# Shaping a minibinder against an LpdD-like chaperone-like domain

A phenylalanine stands on a strand of the target, with isoleucines beside it and arginines in the preceding loop. This site belongs to an LpdD-like chaperone-like domain-containing protein from Candidatus Verstraetearchaeota, and the design facing it is an 80-residue minibinder. All structures and outcomes here are computed, and none has been measured.

Target: MANLIESGEGRHRVYLEAVSAGNDIVIYIGGGEKPHVGAISICTGRGRPFTISLPNHKDYLVSHRASQTIFNETGRSTVVIAGIHVDDASEDDIRKLLKNSEECVRSFLSSLKNPP

Starting binder: MMSLEEIANIFKKVAVENGLVEITEEGGKYTMTFTFVDDNDDEEDKEEYKELAILIAKAIAKAEGIDFDSVKVKIKIKKA

Co-folded model of the target and the binder:
Amino acid sequence: MANLIESGEGRHRVYLEAVSAGNDIVIYIGGGEKPHVGAISICTGRGRPFTISLPNHKDYLVSHRASQTIFNETGRSTVVIAGIHVDDASEDDIRKLLKNSEECVRSFLSSLKNPP
Amino acid sequence: MMSLEEIANIFKKVAVENGLVEITEEGGKYTMTFTFVDDNDDEEDKEEYKELAILIAKAIAKAEGIDFDSVKVKIKIKKA
Repeated sequence: MANLIESGEGRHRVYLEAVSAGNDIVIYIGGGEKPHVGAISICTGRGRPFTISLPNHKDYLVSHRASQTIFNETGRSTVVIAGIHVDDASEDDIRKLLKNSEECVRSFLSSLKNPP
Repeated sequence: MMSLEEIANIFKKVAVENGLVEITEEGGKYTMTFTFVDDNDDEEDKEEYKELAILIAKAIAKAEGIDFDSVKVKIKIKKA
């Protein structure tokens, strides 16, 4: 429970799982109808992520921004794996999924800044 | 802070298991294709992406027992 953060409902639900790997942060952001792995982003040192993506997937929109945001706010090397899948996603579906993923990232960062 | 080699090793572990690197083989020659994402319209860091792709490809080849001389590395850059 402490490592699971979520936003949205149904086909627009997004969740975030975090694992600390020493000083590094490892994040999986999944959601939609069938979670998978569509992109991985690593942000360290230079502040711009390295991102590798499946050619026909848009999960990089999530992982790229999330890795950059988390690194910039924590100074900790961050790996984000994204796997959000919605069949025949419309522009509106993508917009909702992106919004929900950003809410998950904000919640994660808040939890780091305000530990119990 | 991670080195480029440490970054490549993480990508290799995740990318191979999840099919993020397209690997095709024909006649003992391998082609490894990497799709990178770049969010900077005015600048191409193609050399840095190529260096990273080569490091990942070498790590894959070592893990799979493939002679790196038989590997062709291709990169594609997608705009965010």

The binder lays its helices over target I40, I42 and F50, while its second strand pairs with target T51 and S53. Each step makes substitutions in the parent sequence, the best design so far, and is compared with it.

## Step 1: L20->A and E48->D

Predicted binding is sharply reduced. In the parent, binder loop residue L20 rests on target V37, G38, I40 and L54, and helical E48 reaches target R46 and F50. Both side chains get shorter, plausibly giving up packing, but the variant cannot be placed reliably enough to tell.

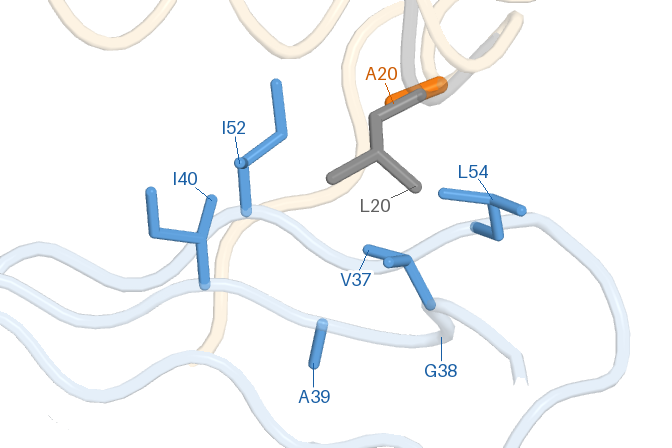
L20->A near target V37, I40 and L54, with the old side chain gray, the new one orange and target residues blue. Only one of the repeated predictions is pictured each time, with dashes for its possible hydrogen bonds; the text counts only contacts that most of the models share.

## Step 2: L20->W and D38->Y

This pair underperforms badly in silico. Tryptophan may crowd the leucine's site, and tyrosine cannot reproduce binder D38's salt bridge to target R48. The pose is again uncertain, so neither explanation is established.

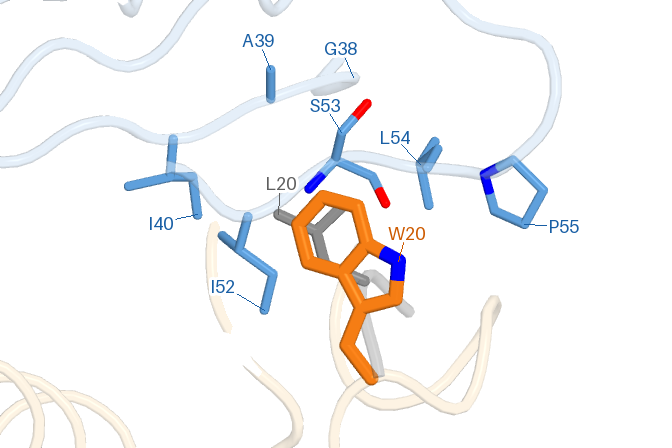
L20->W near target I40, I52 and L54.

## Step 3: M1->S and T35->H

Computed binding goes up, and this becomes the parent sequence. On the binder's second strand, H35 keeps the backbone hydrogen bond to target S53 and adds packing against P55. The terminal serine only brushes the loop where methionine met target G45. Binder L20 shifts from target G38 to I52, and D38 loses its salt bridge. Ring-on-proline packing is an attractive explanation, though the serine could contribute.

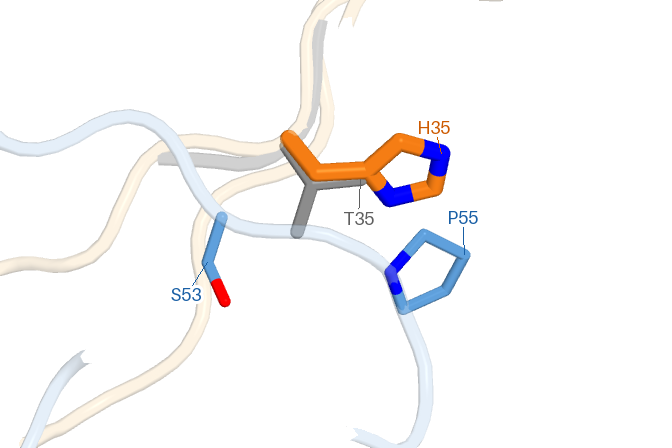
T35->H beside target S53 and P55.

## Step 4: L4->F and E22->Y

Predicted binding is reduced. Binder F4, in the first helix, meets target F50 as leucine did, while Y22 loses the glutamate's faint contact with target P55. The larger rings find no new partner, and binder V14 and L20 lose some packing, perhaps because the helix settles differently.

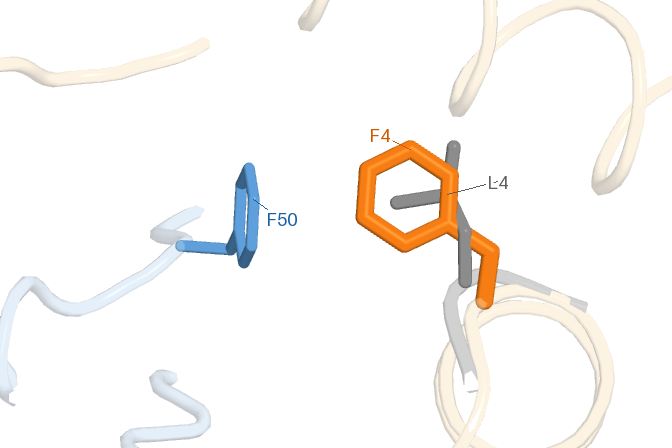
L4->F beside target F50.

## Step 5: F36->R and I56->V

Computed binding drops steeply. Binder F36 covers target I52, whereas arginine merely grazes T51, and V56 loses the isoleucine's light touch on I52. The backbone hydrogen bond from binder V37 to target T51 also disappears. A charge probably suits this greasy spot poorly and may disturb the strand pairing.

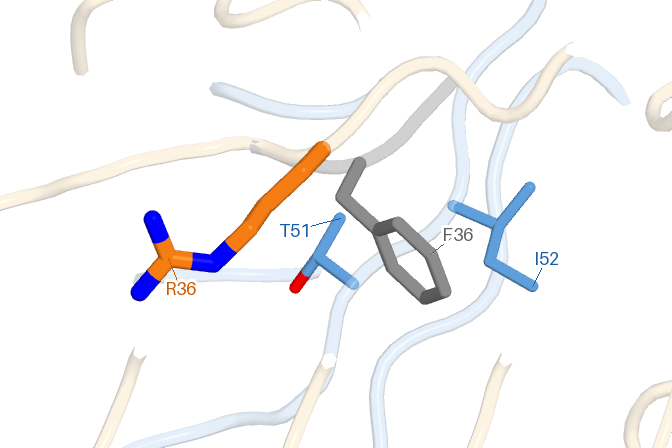
F36->R near target T51 and I52.

## Step 6: I7->Y and D45->Y

These substitutions are expected to hurt considerably. In the first helix, binder Y7 retains target I42 and T44 but loses F50. In the second, Y45 leans on target R48 where aspartate formed a salt bridge. Binder M2 also loses its hydrogen bond to target T44. Poorer fit and lost charge pairing could both matter.

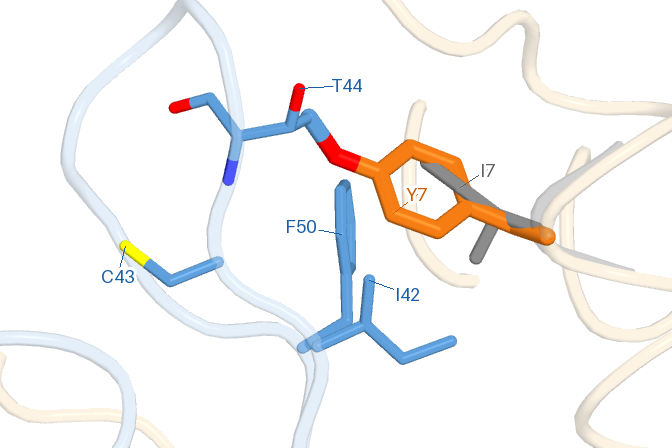
I7->Y among target I42, T44 and F50.

## Step 7: I10->L, H35->Y and N40->L

The variant falls far below the parent sequence in silico. Binder L10 keeps target I42 but loses V79, and L40 largely withdraws from target R48, against which asparagine packed. Y35 preserves the histidine's contacts with target S53 and P55. These modest changes do not readily explain so large a decline.

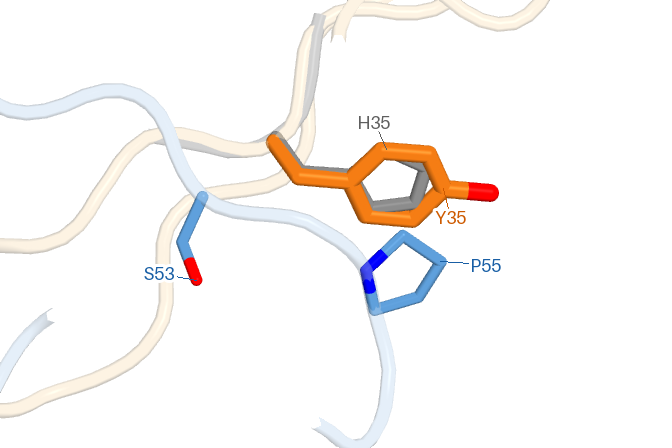
H35->Y beside target S53 and P55.

## Step 8: F11->A, N40->M and K78->H

Predicted binding is greatly reduced. Binder F11 reaches from the first helix into the patch formed by target I40, I42, F50 and I52, and alanine scarcely reaches it. A hollow at the center is the likeliest problem, although M40 also loosens from target R48 and H78 loses the lysine's packing on target Y60.

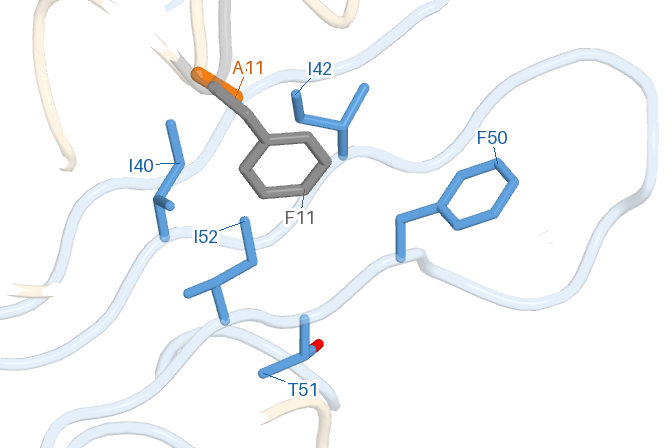
F11->A facing target I40, I42, F50 and I52.

## Step 9: D38->S and E48->L

Predicted binding is improved, and both substitutions carry forward. Binder D38 is by now only marginally in contact with target R48, so serine gives up little. L48 forfeits the salt bridge to target R46 but stays on F50, and binder A80 gains contact with target H64. Leucine is plausibly a better neighbor for the aromatic ring than a carboxylate is, though it is not tested alone.

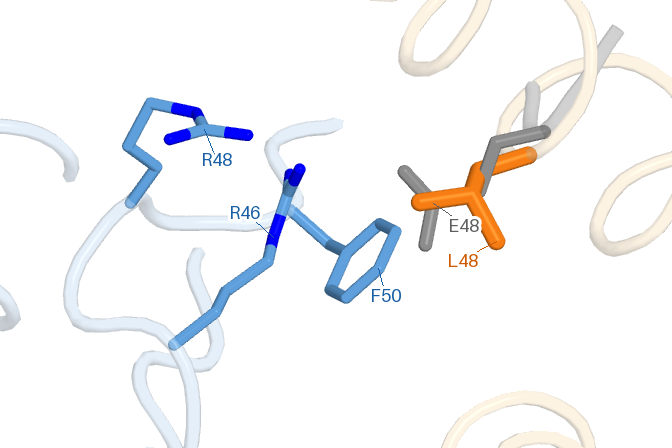
E48->L near target R46, R48 and F50.

## Step 10: F11->N and F36->L

Computed binding goes down a long way. Of the phenylalanine's hydrophobic partners, binder N11 retains only target I40. L36 keeps target I52 and adds F50, but binder L4 and I7 both leave that ring. As with alanine, position 11 seems underfilled, now with a polar amide among nonpolar neighbors.

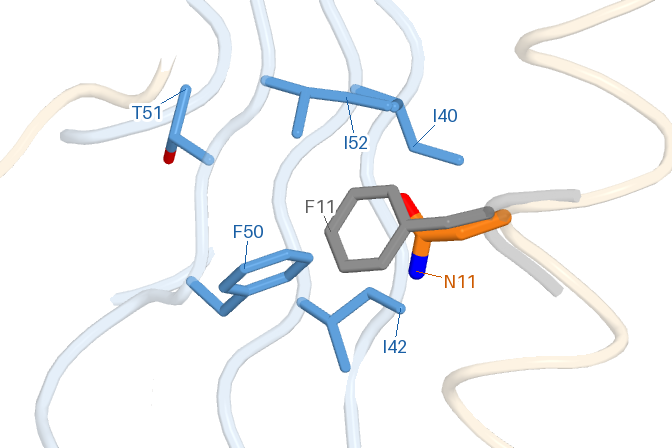
F11->N facing target I40, I42, F50 and I52.

## Step 11: D45->E and A63->R

Predicted binding is essentially unchanged, so the parent sequence stays. Binder D45 forms salt bridges with target R46 and R48, while E45 only skims R48 and P49. Position 63 stays clear of the target. New interactions may compensate, including binder D42 pairing with target R48 and binder Y49 hydrogen bonding to the target T51 backbone.

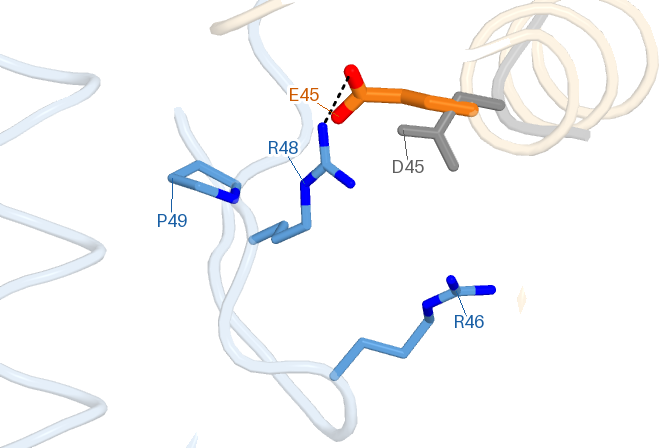
D45->E near target R46, R48 and P49.

## Step 12: Y49->H and L52->E

This variant underperforms by a wide margin in silico. Both positions lie in the binder's second helix and still contact target F50, with H49 also reaching R48. Contact alone is evidently insufficient: E52 puts a charge against the ring, probably at a desolvation cost. Binder M2, L4 and I7 also lose some of their contacts.

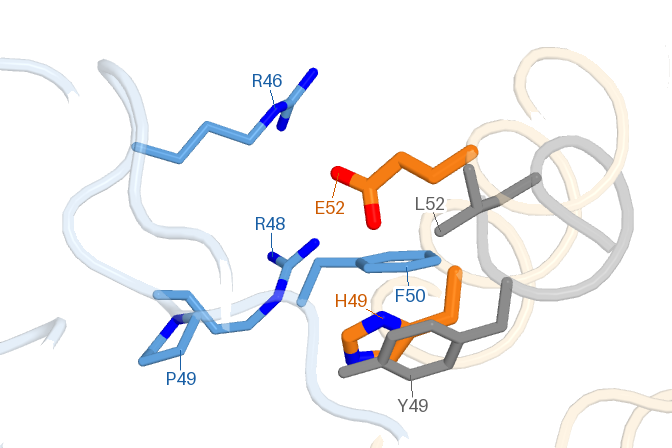
Y49->H and L52->E near target R48 and F50.

## Step 13: G19->A and L48->Y

The pair is expected to hurt substantially. Binder Y48 lies against target R46 instead of F50, and binder L4 comes off F50 too, suggesting that tyrosine fits this space poorly. A19 grazes target L54 just as glycine did, but could strain the binder's loop.

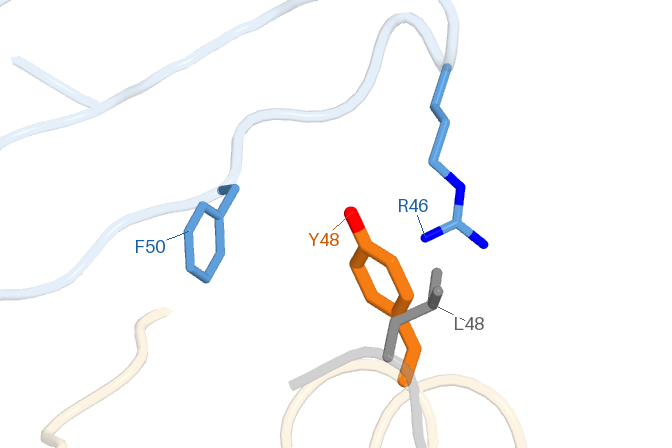
L48->Y near target R46 and F50.

## Step 14: F11->M, D45->E and A80->L

This combination outperforms the parent sequence in silico and replaces it. Binder M11 keeps target I40, I42, F50 and I52, so a flexible nonpolar chain can stand in for the ring. E45 here maintains the salt bridges to target R46 and R48, and terminal L80 adds target Y60 to the alanine's contact with H64. The D42 and Y49 interactions of step 11 return, while binder I7 and I10 lose some packing. Broader coverage of the target helix may help, but no substitution can take sole credit.

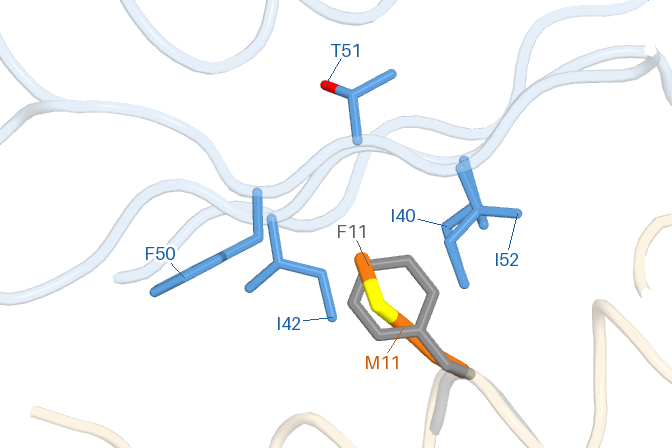
F11->M among target I40, I42, F50 and I52.

## Step 15: T24->E and E26->N

Computed binding stays about level, and the parent sequence is kept. Both positions are on the binder's first strand, with no sustained target contact before or after, which fits their apparent tolerance of polar swaps.

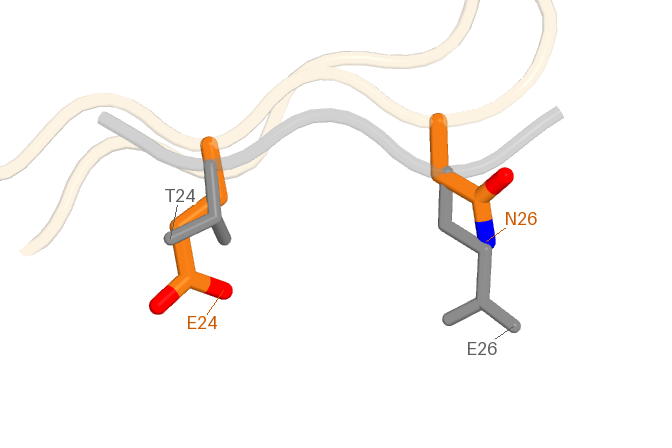
T24->E and E26->N, with no target residue close enough to be drawn.

## Step 16: S1->M, N18->D and H35->T

Predicted binding is strongly reduced. Binder M1 returns to target G45, T35 keeps the histidine's contacts with target S53 and P55, and D18 still meets target V37. Binder V14 loses target I81. Placing a charge against valine may be costly, but this also undoes step 3, and the contacts do not separate the causes.

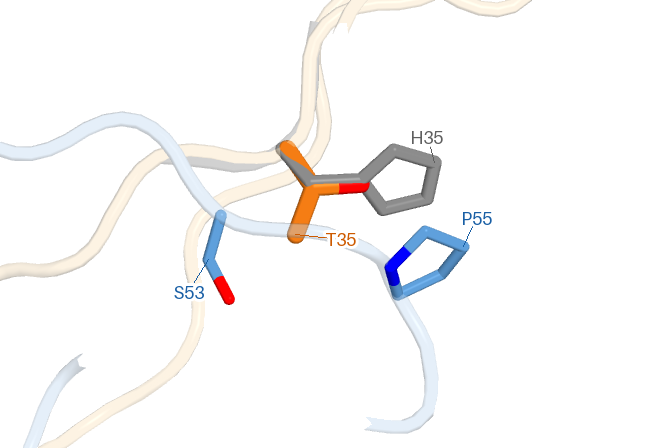
H35->T beside target S53 and P55.

## What this target wants

The best design comes from step 14 and carries M1->S, F11->M, T35->H, D38->S, D45->E, E48->L and A80->L. Its predicted binding is far better than the starting design's, and its modelled interface is confident.

Final binder: SMSLEEIANIMKKVAVENGLVEITEEGGKYTMTFHFVSDNDDEEEKELYKELAILIAKAIAKAEGIDFDSVKVKIKIKKL

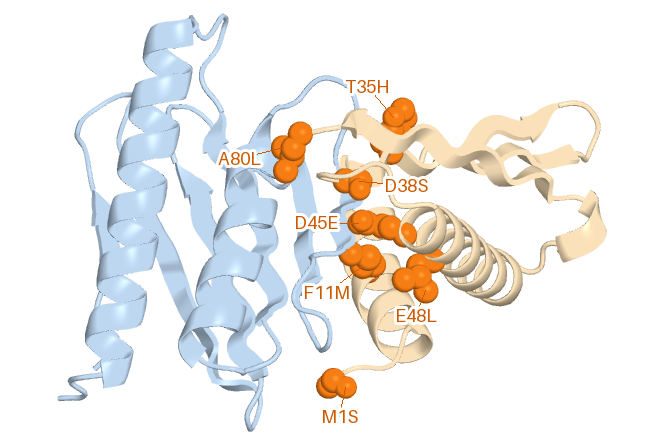
The final complex, with the target pale blue, the binder pale orange and side chains that differ from the start as orange spheres.

The predictions favor a well-fitted hydrophobic center. Binder position 11 takes a large nonpolar residue, methionine or phenylalanine, over target I40, I42, F50 and I52. Binder L4, I7, L48, Y49 and L52 surround target F50, while L20 and F36 cover target I52.

Alongside, they favor backbone pairing of binder H35 and V37 with target S53 and T51. Acids belong at the rim, where binder D42 and E45 meet the target's arginine loop, and binder D39, K78 and L80 engage the helix bearing target Y60 and H64.

The changes to avoid, judging from variants that each carry several substitutions, are small or polar residues at binder position 11, charges at 36 or 52, much smaller or larger residues at 20, and bulkier aromatics at 4, 7 or 48.